User: The target is the dinitrogenase iron-molybdenum cofactor biosynthesis domain-containing protein from Methanosarcinaceae.

Target sequence: MSKMKICVTTKDNGPEAKTDPHFGRCAYFMFLDTDTIQHEFVKNPYAAESQGAGVQAAQYIADQGADMLICGNPGPNAVSVMETAGIRIVKYPEMKATEAVQKFLETNDI

Starting minibinder: DIEGLSSAGQIAALREIRRQFFRKLRNSNNQELVFIYTDVRLRKLLRSPRVSRAAKRLARRLLREVRRRRRRYRRRRRRRQ

Predicted structure:
Amino acid sequence: MSKMKICVTTKDNGPEAKTDPHFGRCAYFMFLDTDTIQHEFVKNPYAAESQGAGVQAAQYIADQGADMLICGNPGPNAVSVMETAGIRIVKYPEMKATEAVQKFLETNDI
Amino acid sequence: DIEGLSSAGQIAALREIRRQFFRKLRNSNNQELVFIYTDVRLRKLLRSPRVSRAAKRLARRLLREVRRRRRRYRRRRRRRQ
């Protein structure tokens, strides 16, 4: 399997963190390096933006070099930003982040 | 990658997967994902028609070891919480 950086949008930064159904207003981004299996939670700086939160979050995720995003439901403008950056998007709301990663790995060609 | 190796090469690669599994358990900040990632990788090899029978026997042994350790880990984590 190739080295990848996976971003998961989560409701919190604990060991039982669940995926956040909101993309641009998610509480945290969890970045996972598949080569080392190290993760980092980053508090979403755009969660309180009155407008453009999704596009700003998408640009941030792209700038961090994510290859894949596991998330709730991003809007069309955010999707466009991430697709232009080559980020593959998978929608797995309402589950533990670790379960979401497992489901992704089991059902995709990585 | 592994699927393109000889049977002996596939066995050597599986031994490296085992070595890396233990290294990651020591060093990772997310042990649950170490179990998950290794489990999925081994299952994909077990499903491949290009992986030799000898390599699959080793992969099954390693998969059982990974799953046994994951169960032990989950029991310990619940007791500490």
């Amino acid at each position: 399997m190739s080295k990848m950086k996976i971003c998961v949008t989560t409701k919190d930064n604990g060991p039982e963190a669940k995926t956040d159904p909101h993309f641009g207003r998610c509480a945290y981004f969890m970045f996972l390096d598949t080569d080392t299996i190290q993760h980092e939670f980053v508090k979403n700086p755009y969660a309180a933006e009155s407008q453009g939160a999704g596009v700003q979050a998408a640009q941030y995720i792209a700038d961090q070099g994510a290859d894949m995003l596991i998330c709730g439901n991003p809007g069309p403008n955010a999707v466009s930003v991430m697709e232009t950056a080559g980020i593959r998007i998978v929608k797995y709301p309402e589950m533990k982040a670790t379960e979401a990663v497992q489901k992704f790995l089991e059902t995709n060609d990585i | 990658d592994i699927e393109g190796l000889s049977s002996a090469g596939q066995i050597a690669a599986l031994r490296e997967i085992r070595r890396q599994f233990f290294r990651k358990l020591r060093n990772s900040n997310n042990q649950e994902l170490v179990f998950i990632y290794t489990d999925v990788r081994l299952r994909k090899l077990l499903r491949s028609p290009r992986v030799s029978r000898a390599a699959k026997r080793l992969a099954r042994r390693l998969l059982r070891e990974v799953r046994r350790r994951r169960r032990r880990y989950r029991r310990r984590r619940r007791r500490r919480q």

Model: All structures and binding outcomes here are computed predictions, and none has been measured in an experiment.

User: The binder's loop residue Asn29 hydrogen-bonds to the target's Gln38 and His39, and its Arg77 forms a salt bridge with target Glu16. What is the expected outcome of swapping asparagine 29 to threonine and arginine 77 to phenylalanine?

Model: Probably much weaker binding. The variant has no reliable placement on the target. Threonine may be too short to reproduce asparagine's bonds, and phenylalanine cannot form a salt bridge, so either could be responsible.

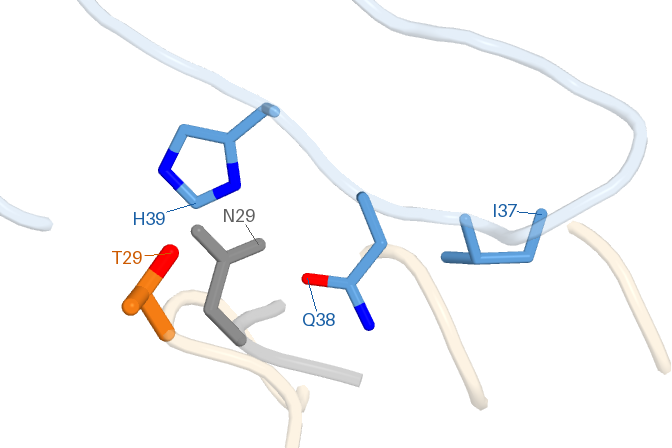
Asparagine 29 to threonine near target Ile37, Gln38 and His39, with the old side chain gray, the new one orange and target residues blue. Each close-up shows one of several predicted models, with close polar atoms joined by dashes; only those that persist from model to model count as bonds in the text.

User: Binder Asn30 hydrogen-bonds to target His39, while binder Ile36 rests against target Thr98 and Gln102. Does asparagine 30 to serine with isoleucine 36 to leucine improve recognition?

Model: No, predicted recognition worsens sharply, and the binding position becomes uncertain. Serine has less reach and leucine branches differently, so even these mild swaps may disturb a close fit.

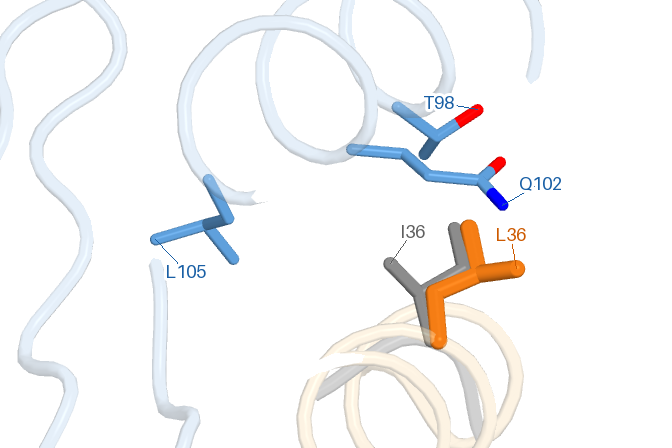
Isoleucine 36 to leucine near target Thr98, Gln102 and Leu105.

User: Binder Ser28 touches target Ile37 and bonds to its backbone. Binder Leu33 sits against target Leu32, Thr98 and Val101. Is serine 28 to phenylalanine with leucine 33 to tyrosine enhancing, neutral or detrimental for affinity?

Model: Detrimental, in the prediction. Tyr33 keeps leucine's partners and reaches the target's Met30 and His39, but Phe28 makes no lasting contact, and binder residues 27 and 29 lose their backbone bonds to target Gln38. The added bulk may push the loop out of place.

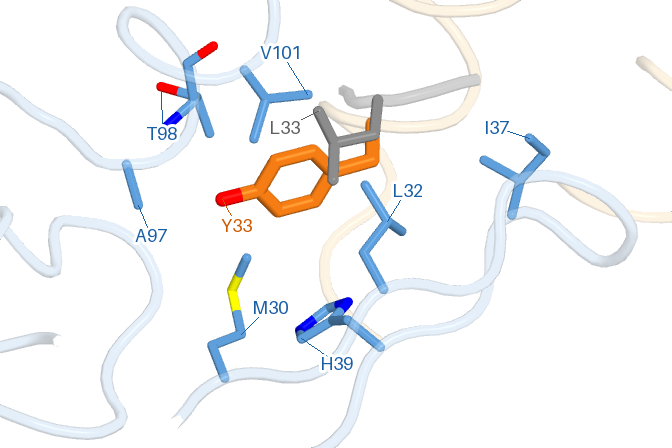
Leucine 33 to tyrosine among target Met30, Leu32, His39, Thr98 and Val101.

User: In the binder's loop, Ser28 bonds to the target's Ile37 backbone and Asn30 to its His39. Should I expect serine 28 to tyrosine with asparagine 30 to glutamate to boost binding?

Model: No, expect a steep decline, with no dependable model of the complex. Both replacements are larger, and one adds a charge, which this loop may be unable to accommodate.

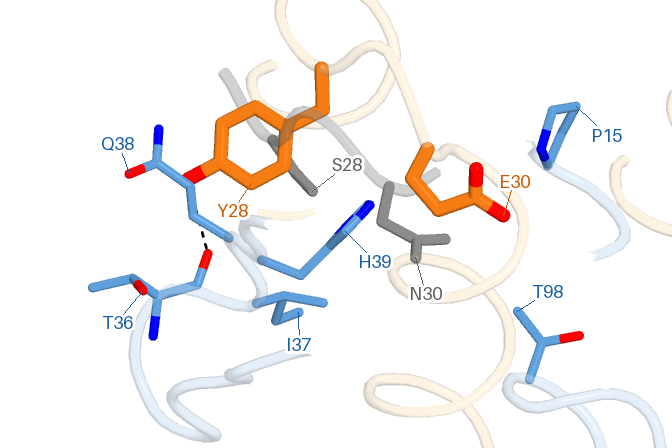
Serine 28 to tyrosine and asparagine 30 to glutamate near target Ile37, Gln38 and His39.

User: In the binder's second helix, Leu33 contacts target Leu32, Thr98 and Val101, and Arg43 forms a salt bridge with target Glu106. Would leucine 33 to valine with arginine 43 to asparagine destabilise the complex?

Model: Yes, it is likely to be severely destabilised, and no clear docking emerges. Valine may leave a gap against the hydrophobic patch, while asparagine lacks arginine's charge and reach. Their shares cannot be separated.

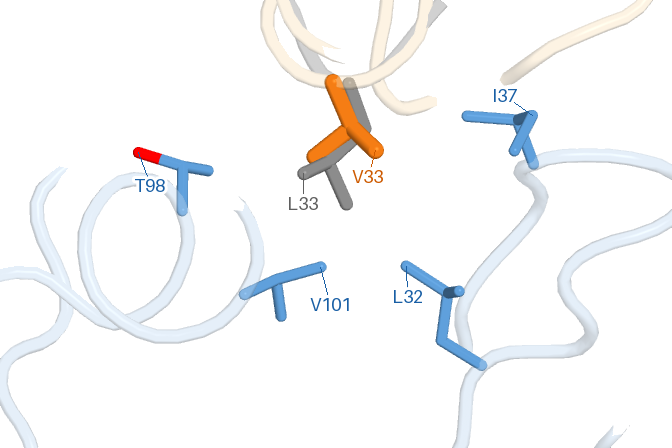
Leucine 33 to valine near target Leu32, Ile37, Thr98 and Val101.

User: Binder Asn30 bonds to target His39, and binder Arg77 pairs with target Glu16. Rate asparagine 30 to glutamate with arginine 77 to alanine: helps, hurts or neutral?

Model: It is predicted to hurt badly. Glu30 still bonds to His39, but Ala77 loses the salt bridge. The binder also loses hydrogen bonds from Lys24 to target Asp35 and from Asn29 to target Gln38. New packing on target Ile110 apparently cannot make up for these losses.

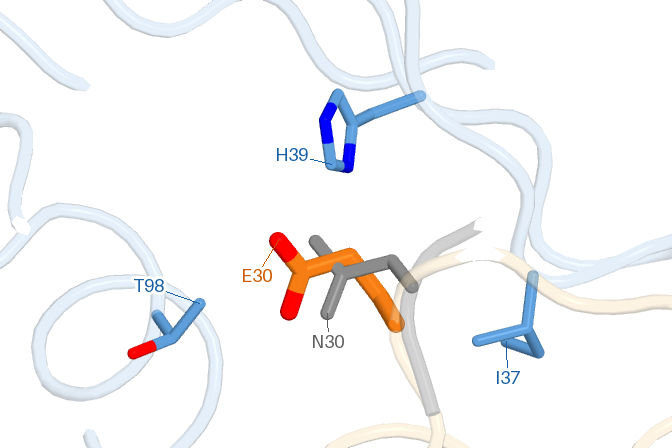
Asparagine 30 to glutamate near target Ile37, His39 and Thr98.

User: Binder Asn29 lies against target Gln38 and His39, bonding to Gln38 through its backbone and to His39 through its side chain. What is the expected outcome of asparagine 29 to leucine alone?

Model: Probably greatly diminished binding, with no trustworthy placement. Leucine is similar in size, but its side chain cannot hydrogen-bond. This single swap suggests that the amide's bonds to His39 help anchor the loop.

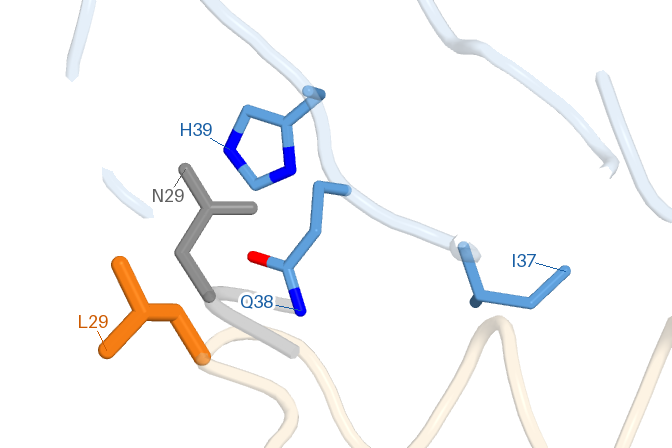
Asparagine 29 to leucine near target Ile37, Gln38 and His39.

User: Binder Val34 touches target Ile37, and binder Arg41 lies against target Met1. Does valine 34 to isoleucine with arginine 41 to methionine improve recognition?

Model: No, predicted recognition is far poorer, and the binder finds no definite position. Both new residues seem suited to hydrophobic partners, so the cause is unclear. Isoleucine's extra carbon might crowd Ile37.

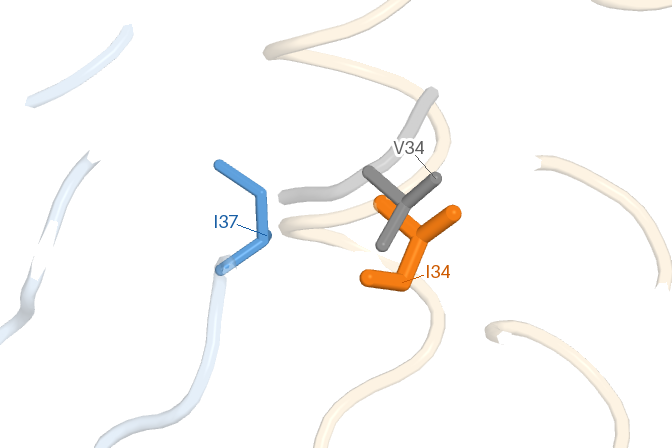
Valine 34 to isoleucine beside target Ile37.

User: Binder Ser28 and Asn29 hydrogen-bond along the target strand from Ile37 to His39. How would you classify serine 28 to tyrosine with asparagine 29 to threonine?

Model: Strongly detrimental to predicted affinity. The bound arrangement is unresolved, plausibly because neighbouring hydrogen-bonding side chains are replaced at once. The starting sequence remains the best design so far.

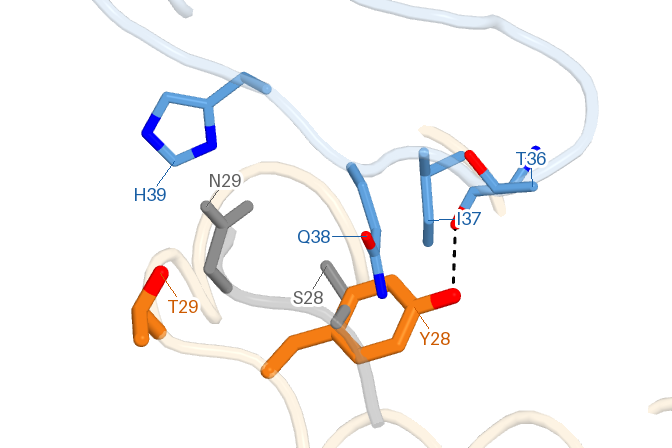
Serine 28 to tyrosine and asparagine 29 to threonine near target Thr36, Ile37, Gln38 and His39.

User: Binder Asn27, ending the first helix, bonds through its backbone to target Gln38, and binder Arg41 touches target Met1. Should I expect asparagine 27 to glutamate with arginine 41 to leucine to boost binding?

Model: Yes, a boost is likely, and this variant becomes the best design so far. Glu27 keeps the backbone bond and Leu41 still touches Met1, while binder Glu32 and Arg43 lose some packing, so the contacts do not explain the gain. Both new residues favor helices, which may steady the binder.

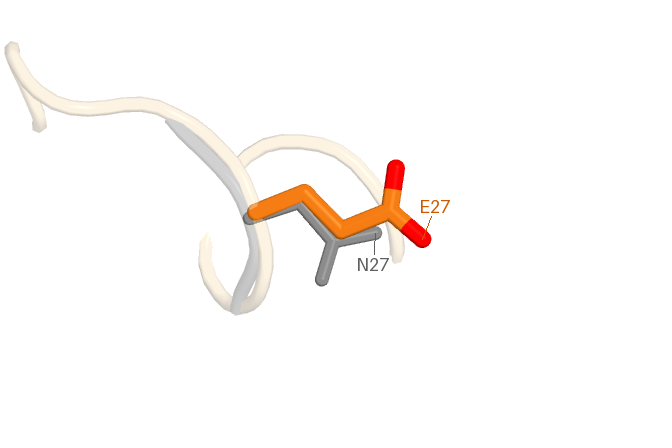
Asparagine 27 to glutamate, with no target residue close enough to be drawn.

User: In that design, binder Asn29 still bonds to target Gln38 and His39, and binder Arg77 pairs with target Glu16. Would asparagine 29 to leucine with arginine 77 to histidine destabilise the complex?

Model: Yes, the prediction is heavily destabilised, with no convincing docking. Leucine at 29 was damaging alone and could account for this, so the variant says little about histidine.

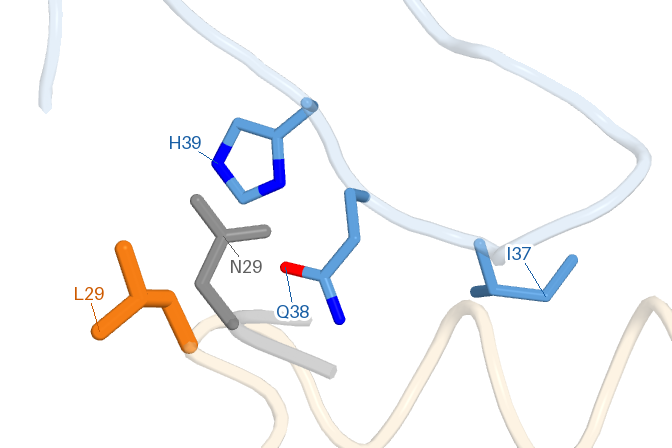
Asparagine 29 to leucine beside target Ile37, Gln38 and His39.

User: Binder Lys24, in the first helix, bonds to the backbone of target Asp35. Binder Arg70, in the third, has no consistent target contact. How do you rate lysine 24 to leucine with arginine 70 to glutamate?

Model: It helps predicted binding, and both swaps join the best design so far. Leu24 trades the hydrogen bond for packing against target Thr36 and Ile37, while Glu70 stays off the interface. Binder Glu32 gains a salt bridge with target Lys96 and a hydrogen bond to target Thr98. Covering Ile37 with a hydrophobic side chain may help, as may reducing the binder's large positive charge.

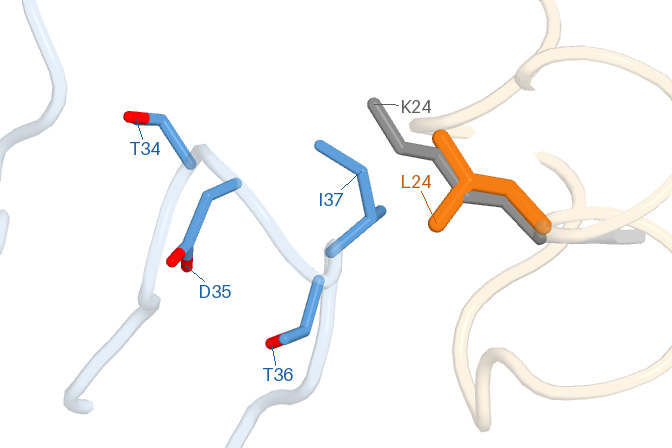
Lysine 24 to leucine near target Thr34, Asp35, Thr36 and Ile37.

User: Binder Tyr37, in the second helix, rests on target Thr34, Ile37 and Leu105. What is the expected outcome of tyrosine 37 to phenylalanine?

Model: Probably improved binding, and the swap is carried forward. Phe37 keeps those partners and adds the target's Met1, Leu32 and Val101. Without the hydroxyl, the ring can presumably settle more fully into this largely hydrophobic pocket.

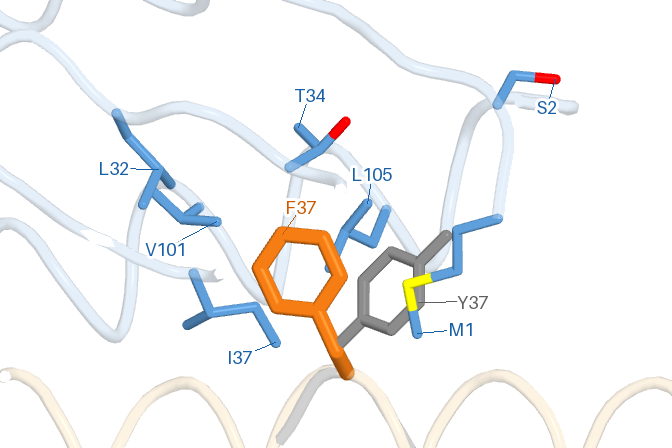
Tyrosine 37 to phenylalanine among target Met1, Leu32, Thr34, Ile37, Val101 and Leu105.

User: Binder Asn29 bonds to target Gln38 and His39, and binder Leu33 covers target Leu32, Thr98 and Val101. Does asparagine 29 to threonine with leucine 33 to glutamate improve recognition?

Model: No, predicted recognition falls drastically, leaving the binder's position in doubt. The variant removes the loop's amide and would put a charge against a hydrophobic patch, and either could be costly.

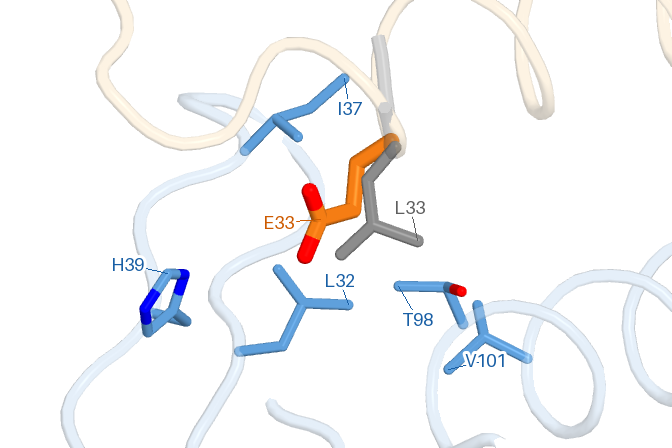
Leucine 33 to glutamate, laid onto the earlier design's pose, near target Leu32, Thr98 and Val101.

User: Binder Val34 touches target Ile37, and binder Lys44 bonds to the backbone of target Leu105 and Asn108. How would you classify valine 34 to isoleucine with lysine 44 to arginine?

Model: Highly detrimental, by prediction. Arg44 keeps the bonds and adds a salt bridge with target Asp109. Ile34 still touches target Ile37, but binder Leu24 and Ser28 no longer pack against it. Isoleucine may crowd them out, which fits its earlier result, though it is never tested alone.

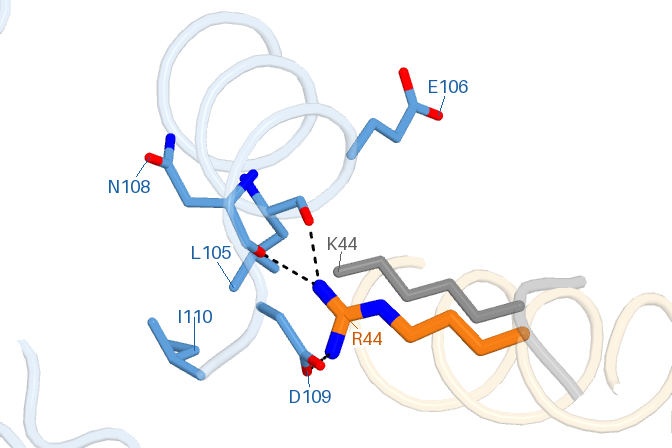
Lysine 44 to arginine near target Leu105, Asn108 and Asp109.

User: Binder Glu32 pairs with target Lys96 and bonds to target Thr98, while binder Phe37 fills the pocket between target Ile37 and Leu105. Should I expect glutamate 32 to threonine with phenylalanine 37 to methionine to boost binding?

Model: No, expect a decline. Thr32 touches Thr98 but loses the salt bridge and hydrogen bond. Met37 no longer reaches the target's Met1, Leu32 or Val101, suggesting that a flexible chain fills the pocket less well than a ring. Either loss could matter.

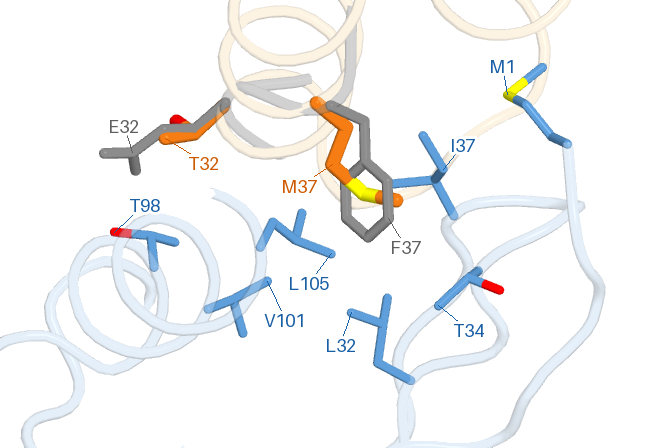
Phenylalanine 37 to methionine and glutamate 32 to threonine near target Leu32, Ile37, Thr98, Val101 and Leu105.

User: Binder Glu27 makes a backbone bond to target Gln38, and binder Phe37 occupies that same pocket. Would glutamate 27 to aspartate with phenylalanine 37 to proline destabilise the complex?

Model: Yes, it is likely to be much less stable, and the binder shifts on the target. Asp27 loses its contact, Pro37 reaches only target Leu32 and Ile37, and binder Ser28 lets go of the strand. Proline probably distorts the helix as well as underfilling the pocket.

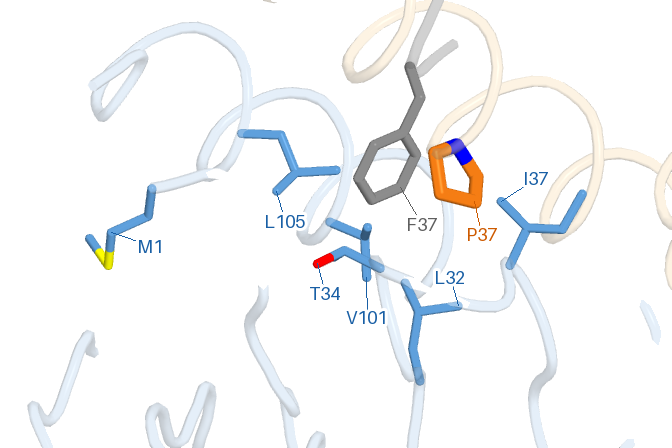
Phenylalanine 37 to proline near target Leu32, Thr34, Ile37, Val101 and Leu105.

User: Binder Ser28 bonds to the backbone of target Ile37. Binder Arg77 pairs with target Glu16 but also lies near the like-charged target Lys96. How do you rate serine 28 to tyrosine with arginine 77 to phenylalanine?

Model: It hurts predicted binding considerably. Tyr28 keeps the Ile37 bond and adds bonds to target His39, yet binder Glu27 and Asn29 lose their backbone bonds to target Gln38. Phe77 only grazes Glu16. The tyrosine's gains may come at the expense of the loop's alignment, and the lost salt bridge may add to the cost.

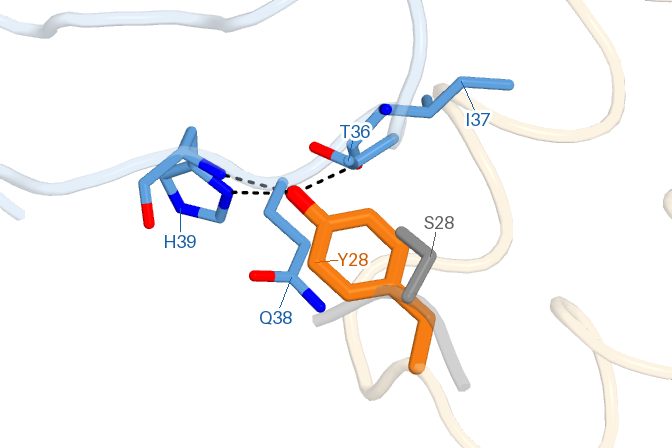
Serine 28 to tyrosine near target Thr36, Ile37, Gln38 and His39.

User: Which design is best overall, and what does this target want from a binder?

Model: The best carries lysine 24 to leucine, asparagine 27 to glutamate, tyrosine 37 to phenylalanine, arginine 41 to leucine and arginine 70 to glutamate. Its predicted binding is far better than the starting design's, and its interface is modelled with confidence.

Final sequence: DIEGLSSAGQIAALREIRRQFFRLLRESNNQELVFIFTDVLLRKLLRSPRVSRAAKRLARRLLREVRRRERRYRRRRRRRQ

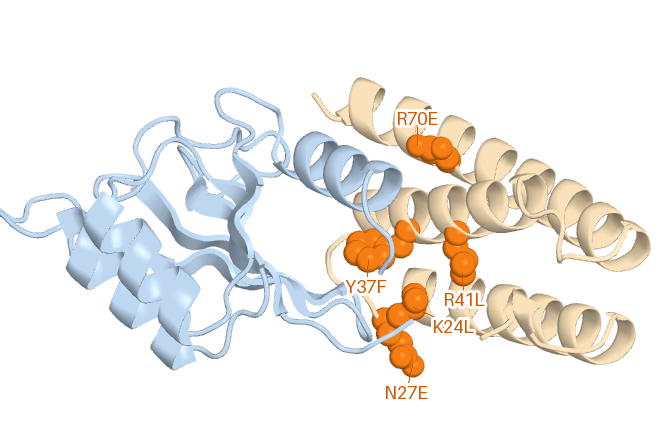
The whole final complex, with the target pale blue, the binder pale orange and the side chains that differ from the start as orange spheres.

The predictions favor a compact polar loop along the target's Ile37 to His39 strand: serine at binder position 28, asparagine at 29 and 30, and backbone bonds from 27 and 29 to target Gln38. Beside it, they favor a closely fitted hydrophobic face of Leu24, Leu33, Val34, Ile36 and Phe37, covering the target's Leu32, Ile37, Thr98, Val101 and Leu105. At the rim, the binder's Glu32, Arg43 and Arg77 pair with the target's Lys96, Glu106 and Glu16 respectively, and binder Lys44 bonds to the target backbone.

The clearest evidence, from single swaps, is for keeping asparagine at 29 and choosing phenylalanine over tyrosine at 37. Paired swaps argue more tentatively against aromatic residues at 28, replacing leucine at 33, extra bulk at 34, methionine or proline at 37, and giving up the salt bridges. The predictions do not favor new contacts that cost the loop its hold on the strand.